# Swaps in a minibinder against antitoxin HicB

The target is the antitoxin HicB from Pseudomonas.

Target sequence: MYQYPLDLHREPTGVWLSCPDIPEMSASGDTLPEALSEALDGMESALSLYVDQRRKIPQASVVPGHELLMRLPALTVAKIMLWNSLLEEGVSRAELARRLGCTRQVVDRLVDFLHASKIEQVERALAELGRRITLSIERTA

Starting binder sequence: NKELEKEFLDVLDVARKLFKRRIDDALDNDDDEEVDKLFNKSIPRLFRFLNKKYPDVDPEYKEKIIDEFIKYFKNQRRRRR

Backbone model:
């Protein structure tokens, strides 16, 4: 699940966005569009804390009728799944690097939400953990 | 309680790193207006939000941590002029 609900908070100088599933996520702006433009950066900054603290990243809650949803980029979702799969399998980043035949630094970048990785590298890493990405495309309107 | 204080500190740590990147980027682009907005609007807005979100965290503890946060960014501003 990769559509995270966002809570909107209005205050005299503008708005705040928060995520009930990821309490460390925040974004703000003078207007809602401005706050939304900052939301991905706020979320990826928060997700980086989970990697630093070796915590599993929570799935998005399904809240029927929730007005404001944040869909993460496909690469971001793939990195979430890679990180959670490492924790679920009890596989260290060093061990994954050995399986892939690469350096530890390469693996660190694959779970670095602030680094632009190639999706095929994340796919190869997931395959070493017995996972396969499947894709579906939906019409948006 | 200690779980709420840890969450408060984690939220603040994420914000500190995020604001540092934004301040550094604004300074690198000579965007004085964005620097002023970050210091005079965005950071104060964060603290109003944190006070609403964490009403049960000890007020004296919150004030101390917030003051340390503000001092950190004032030092960052001076270091870069």
């Amino acid at each position: 699940m990769y559509q995270y609900p966002l809570d909107l908070h209005r205050e005299p100088t503008g708005v705040w966005l928060s995520c009930p599933d990821i309490p460390e996520m925040s974004a703000s702006g003078d207007t809602l569009p401005e706050a939304l433009s900052e939301a991905l950066d706020g979320m990826e900054s928060a997700l980086s804390l989970y990697v630093d603290q070796r915590r599993k990243i929570p799935q998005a809650s399904v809240v029927p009728g929730h007005e404001l949803l944040m869909r993460l980029p496909a690469l971001t979702v793939a990195k979430i799944m890679l990180w959670n799969s490492l924790l679920e399998e009890g596989v260290s980043r060093a061990e994954l690097a050995r399986r892939l035949g690469c350096t530890r630094q390469v693996v660190d970048r694959l779970v670095d939400f602030l680094h632009a990785s190639k999706i095929e590298q994340v796919e190869r890493a997931l395959a070493e953990l017995g996972r396969r990405i499947t894709l579906s495309i939906e019409r948006t309107a | 309680n200690k779980e709420l204080e840890k969450e408060f500190l984690d939220v603040l740590d994420v914000a500190r790193k995020l604001f540092k990147r934004r301040i550094d980027d604004a300074l690198d682009n000579d965007d004085d207006e964005e620097v002023d907005k970050l210091f005079n609007k965005s950071i104060p807005r964060l603290f109003r939000f944190l006070n609403k979100k964490y009403p049960d965290v000890d007020p004296e503890y919150k004030e101390k941590i917030i003051d340390e946060f503000i001092k950190y960014f004032k030092n960052q501003r001076r270091r870069r002029r």

Every structure and binding effect described here is computed rather than measured.

## V11T + V14Y + F49Y

The starting binder is the first template, the design each candidate must beat. How does it fare with three added hydroxyl groups?

Prediction: Predicted affinity is far lower. In the template, binder V11 touches target E24, V14 lies against target S45, A46 and L49, and F49 meets target H9, W16 and S18. Tyrosine may crowd position 14, but the candidate has no reliable placement to show this.

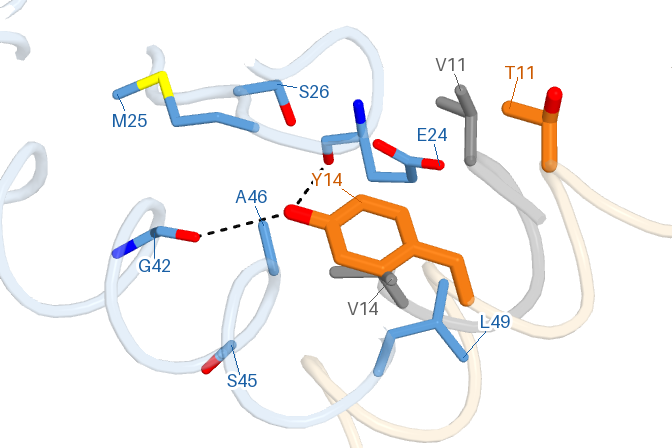
V14Y and V11T, with old side chains gray and new ones orange, near target E24, S45, A46 and L49 in blue. Dashes in these pictures mark polar contacts in a single prediction; some don't hold up in repeat predictions, and the text doesn't count them.

## L18E + K41S + F49W

What follows from adding an acid, removing a lysine and enlarging a ring?

Prediction: The calculation strongly disfavors this candidate and cannot place it with confidence. Binder L18 rests on target D41 and K41 pairs with target D30, so the swaps plausibly add repulsion while removing attraction.

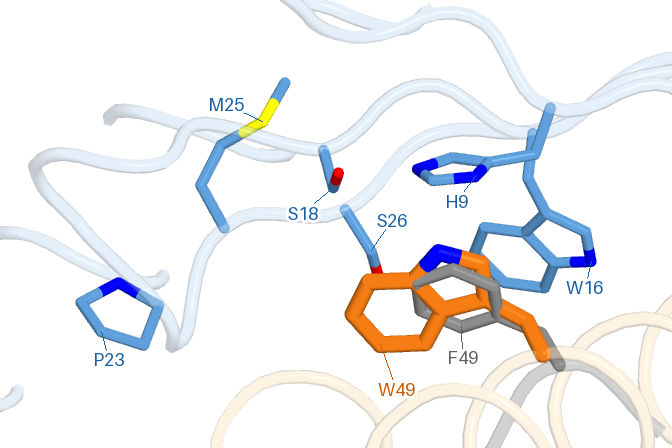
F49W, laid onto the template's pose, near target H9, W16 and S18.

## V11L + K37R + F49L

Do swaps that preserve charge and hydrophobic character matter?

Prediction: By the model, binding is much less likely. The original residues contact target E24, E34 and W16, respectively. Altered shape may be responsible, but no dependable complex emerges to explain the loss.

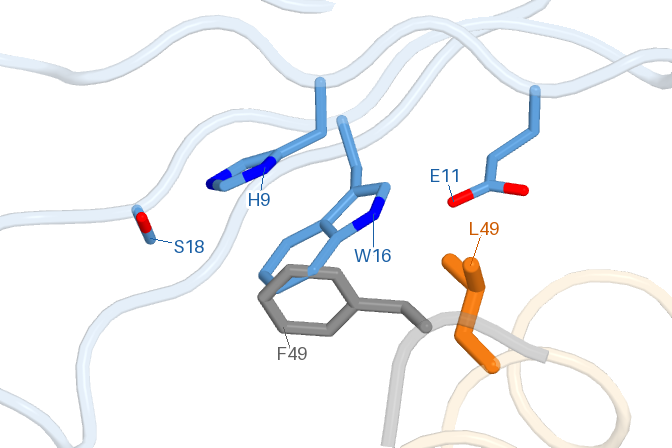
F49L near target H9, E11, W16 and S18.

## L18E + R22K + R45Y

What if leucine becomes an acid, and two arginines become lysine and tyrosine?

Prediction: Modelled affinity falls sharply. Binder E18 faces the like charge of target D41, while K22 keeps the salt bridge to target E38 but loses the one to D41. Binder Y45 still hydrogen-bonds to target T13, yet cannot replace arginine's bridges to target E11 and D30. Each swap seems to weaken the match to an acidic surface.

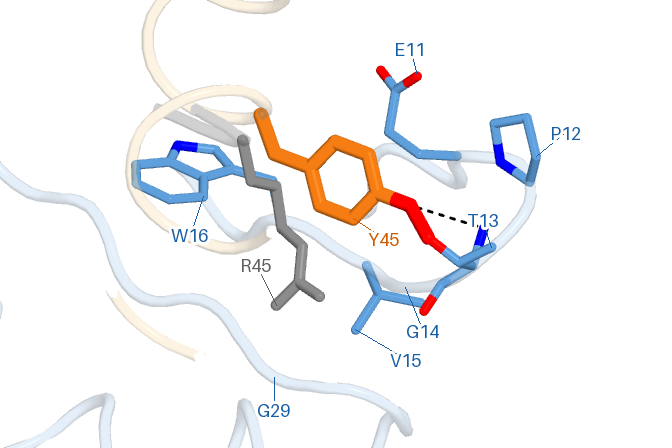
R45Y near target E11, T13, G14 and W16.

## D10Y + R21L + K52F

How do large uncharged side chains fare in three charged positions?

Prediction: They are heavily disfavored, with no trustworthy pose. Leucine cannot reproduce binder R21's salt bridge to target D41 or its hydrogen bond to target S45. Binder D10's hydrogen bond to target Q53 may also suffer, whereas K52 only grazes target R10.

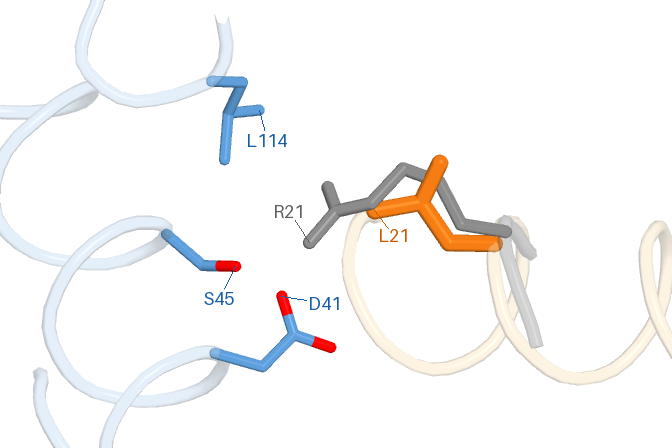
R21L, laid onto the template's pose, near target D41, S45 and L114.

## R21E + K41M + F49W

What does a charge reversal do alongside methionine and tryptophan?

Prediction: Expected affinity is much lower, and the binding geometry is unresolved. The swaps remove the binder charges that pair with target D41 and D30, and binder E21 probably repels target D41 as well.

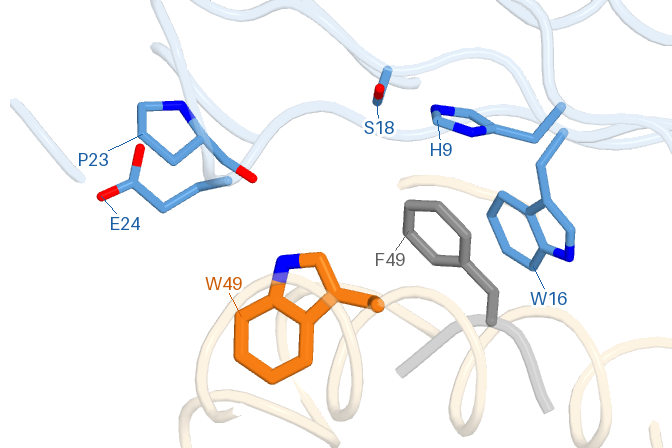
F49W, overlaid on the template's pose, near target H9, W16 and P23.

## E7W + D10K + R45N

What happens when two acids and an arginine are replaced together?

Prediction: The model finds binding far less likely and settles on no convincing arrangement. Net charge becomes more positive, but short, neutral asparagine cannot bridge target E11 and D30 as binder R45 does. Where a charge sits may matter more than the total.

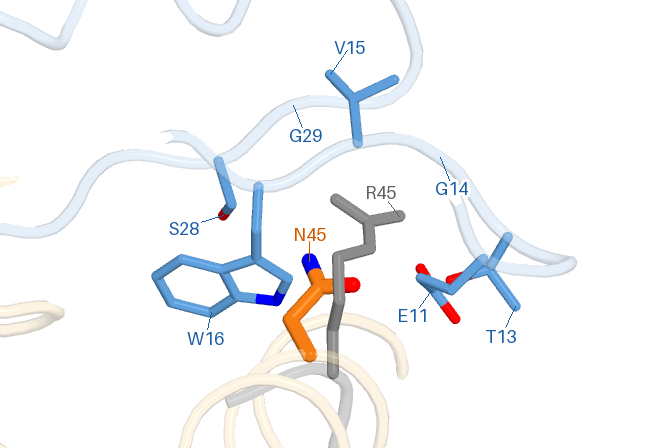
R45N, laid onto the template's pose, near target E11, T13 and G29.

## R21H + K37R + F49R

How does the binder respond to one histidine and two new arginines?

Prediction: Computed affinity is lower. Binder H21 touches target D41 without arginine's salt bridge or its hydrogen bond to target S45. Binder R37 keeps the bridge to target E34, and R49 contacts target W16 and hydrogen-bonds to target S26. That new bond apparently cannot offset the losses, which include binder E7 and V11 parting from target P23 and E24.

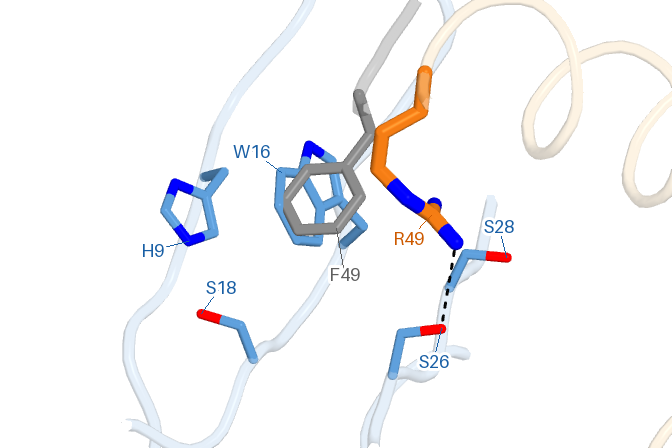
F49R near target H9, W16 and S26.

## D10N + R22K + F49E

What comes of neutralizing one acid, adding another and trading arginine for lysine?

Prediction: The calculation favors this candidate, which becomes the template. Binder N10 retains the contact with target L49 and the hydrogen bond to target Q53 while shedding a negative charge beside target E24, a plausible source of the gain. Binder K22 bridges both target E38 and D41. Binder E49 lies on target W16, despite the like charge of target E11 nearby. Elsewhere, binder K37 gains a bridge to target D30 and R45 a hydrogen bond to target S28. No swap can take sole credit.

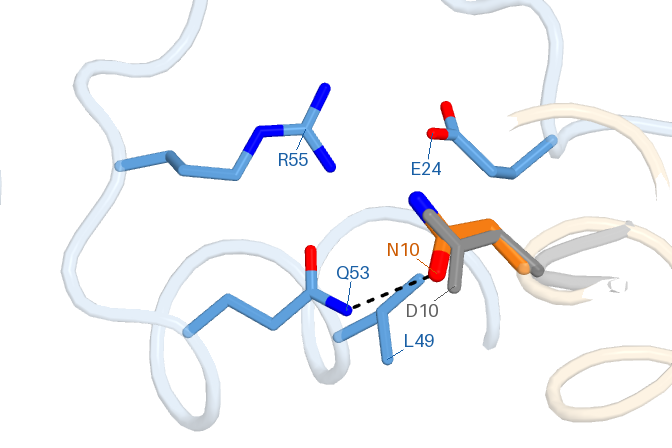
D10N near target E24, L49, Q53 and R55.

## L18Y + R21K + E49Q

How do tyrosine, lysine and glutamine compare with the new template's residues?

Prediction: Binding is less likely, by the model. Binder Y18 gains a hydrogen bond to target E38, and Q49 stays on target W16 without repelling target E11. However, binder K21 loses arginine's hold on target D41, S45 and L114, which may contribute in this combination.

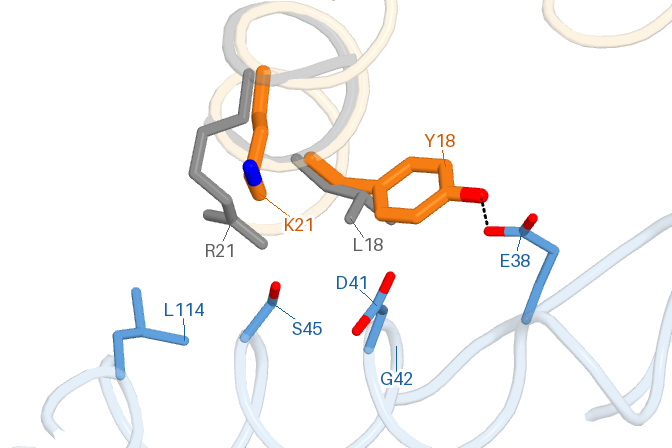
L18Y and R21K near target E38, D41, S45 and L114.

## N10T + V14F + R45Y

What is the effect of a threonine and two aromatic rings?

Prediction: Predicted affinity drops steeply. Binder F14 reaches target S26 and G42, but the pose shifts, perhaps to fit the ring, and T10 hardly meets target E24, L49 or Q53. Binder Y45 trades arginine's whole network for a hydrogen bond to target S26.

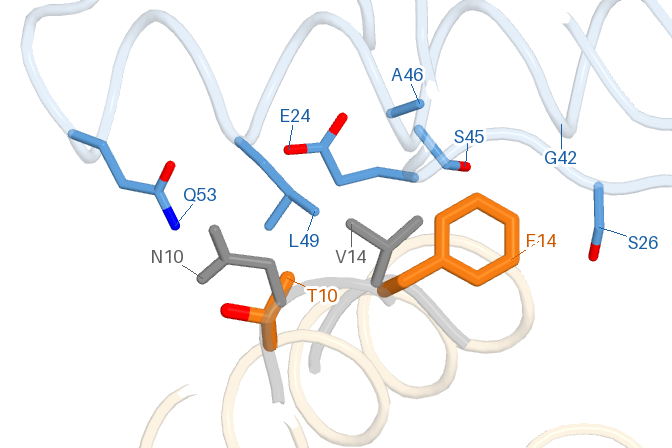
V14F and N10T near target E24, A46, L49 and Q53.

## R48K + E49L + L50M

What happens when three neighbors on the binder's second helix change?

Prediction: This combination is disfavored by the calculation. Binder L49 keeps the contact with target W16, and M50 finds no lasting partner. Binder K48 loses arginine's bridge to target E11 and hydrogen bond to target T13, while R45 loses bonds to target T13 and S28. The thinner polar network is the likely cost.

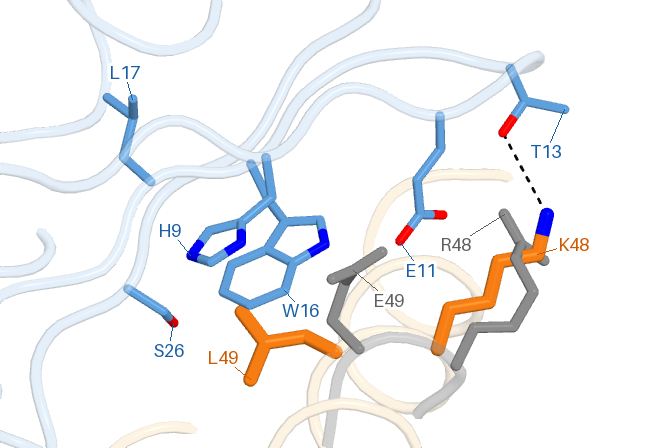
E49L and R48K near target E11, T13 and W16.

## V14H + L18Y + R45Q

How do two polar rings fare together with a glutamine?

Prediction: The candidate is much less likely to bind, and the model gives it no reliable position. Glutamine lacks the charge that binder R45 offers target E11 and D30, and histidine may fit poorly in valine's place against target A46 and L49.

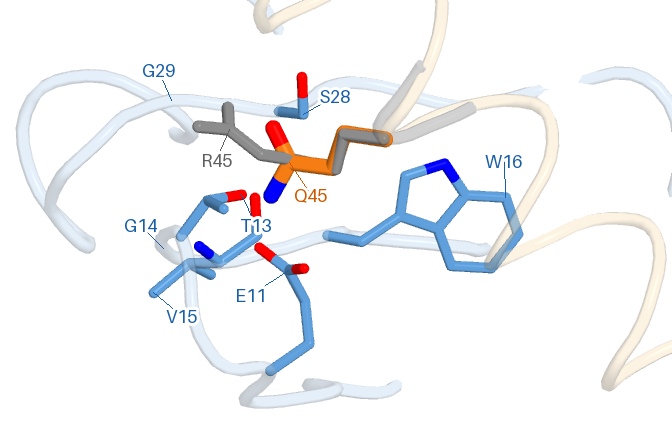
R45Q, laid onto the template's pose, near target E11, T13 and S28.

## K41Y + R45K + L46H

What if position 45 stays positive while nearby positions gain rings?

Prediction: Calculated affinity is far lower. Binder K45 hydrogen-bonds to the backbone of target T13 and G29 but forms neither of arginine's salt bridges, suggesting that charge alone is insufficient. Binder Y41 reduces the bridge with target D30 to a hydrogen bond, H46 merely brushes target S26, and R48 loses its links to target E11 and T13.

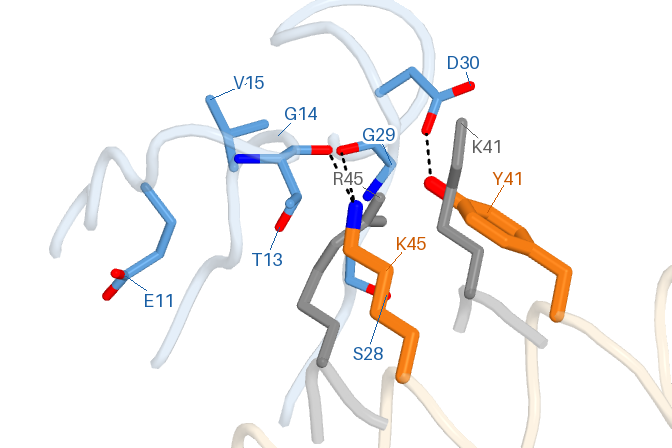
R45K and K41Y near target E11, T13, G29 and D30.

## R21E + K41M + L46A

What results from replacing two bases and trimming a leucine?

Prediction: The calculation strongly disfavors the trio, leaving its pose uncertain. Binder L46 has little target contact to lose, so removing the partners of target D41 and D30 is the likelier cause.

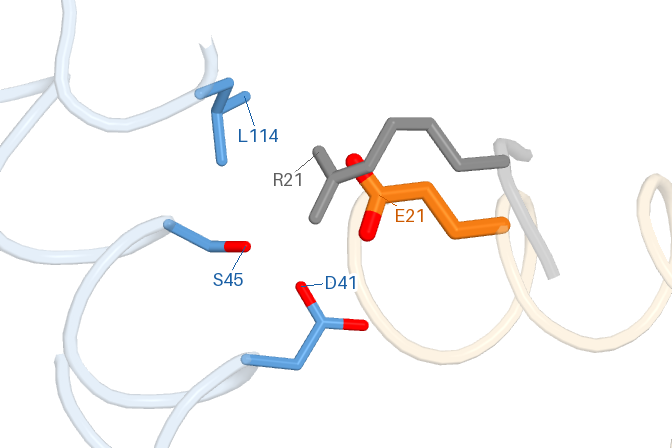
R21E, overlaid on the template's pose, near target D41, S45 and L114.

## K22Y + R45M + R48K

How do tyrosine, methionine and lysine serve in three basic positions?

Prediction: Binding becomes far less likely in the model, and no credible complex forms. Tyrosine cannot make salt bridges with target E38 and D41, nor methionine with target E11 and D30, which probably accounts for much of the loss.

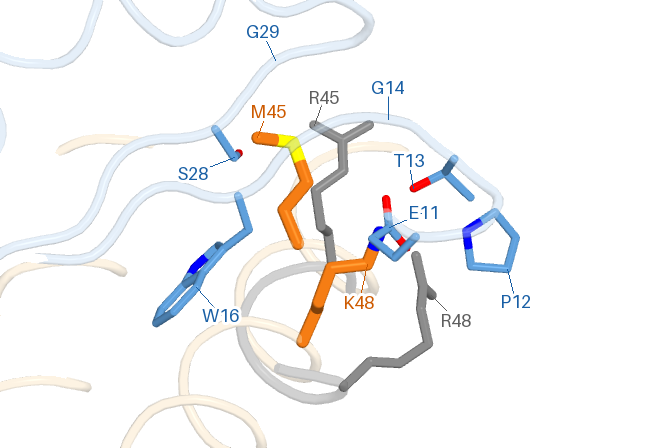
R45M and R48K, laid onto the template's pose, near target E11, T13 and G29.

## V14A + K17I + L18Y

What do alanine, isoleucine and tyrosine do on the binder's first helix?

Prediction: Predicted affinity is higher, and this candidate becomes the template. Binder A14 sits against target E24 and A46. Binder I17 gives up a salt bridge to target D52 but covers target S45 and L49, which valine previously touched. Binder Y18 rests on target D41 and hydrogen-bonds to target E38. The swaps may be complementary, since L18Y also appears in disfavored candidates.

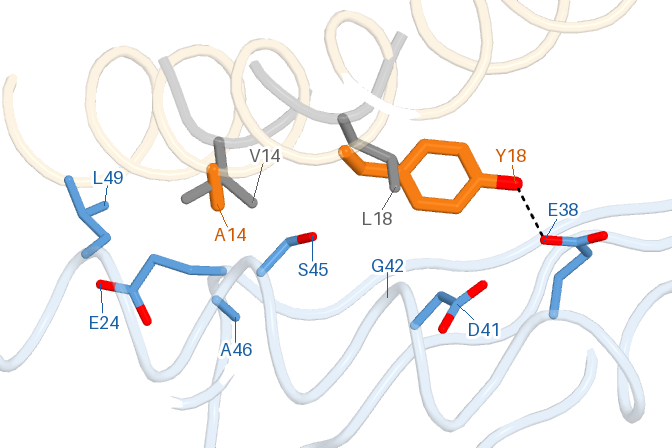
V14A and L18Y near target E24, E38, D41 and A46.

## D13L + R21K + L50Q

What changes when one leucine arrives, another leaves and arginine becomes lysine?

Prediction: Expected affinity is essentially unchanged, so the template stays. Binder L13 touches target L49 as aspartate does, Q50 largely releases target W16, and K21 loses the bonds to target D41 and S45. New contacts from binder I17 to target S48 and binder K52 to target E11 may compensate, or R21 may matter less than its contacts suggest.

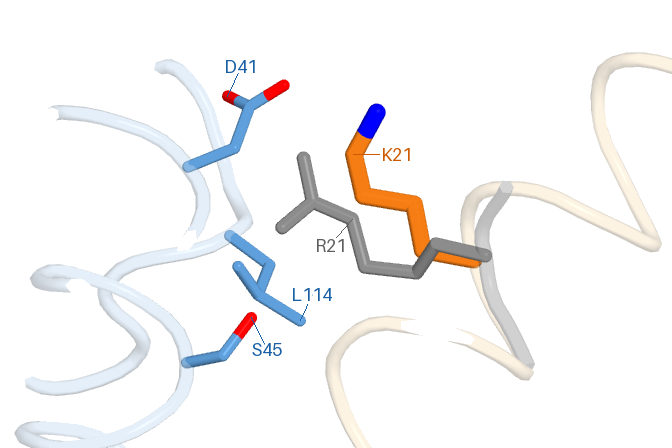
R21K near target D41, S45 and L114.

## D10N + V14A + K17I + L18Y + R22K + F49E

The best design by prediction carries these six swaps: NKELEKEFLNVLDAARIYFKRKIDDALDNDDDEEVDKLFNKSIPRLFRELNKKYPDVDPEYKEKIIDEFIKYFKNQRRRRR

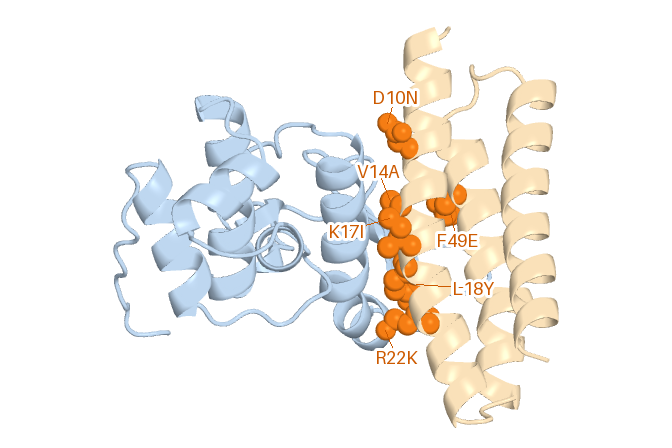
The final complex, with the target pale blue, the binder pale orange and side chains that differ from the start as orange spheres.

The predictions favor positive side chains placed against HicB's acids. On the binder's second helix, R45 bridges target E11 and D30 and hydrogen-bonds to target T13, S28 and G29, supported by binder K37, K41 and R48. Every candidate replacing R45 or K41 is strongly disfavored, though always with other swaps present. Binder position 49 touches target W16 but need not be aromatic.

On the binder's first helix, the calculations favor a neutral amide at 10, a small residue at 14 combined with isoleucine at 17 and tyrosine at 18, and bases at 21 and 22 facing target D41 and E38. They argue against rings at 14, acids at 18 or 21, and giving up the arginines at 45 and 48.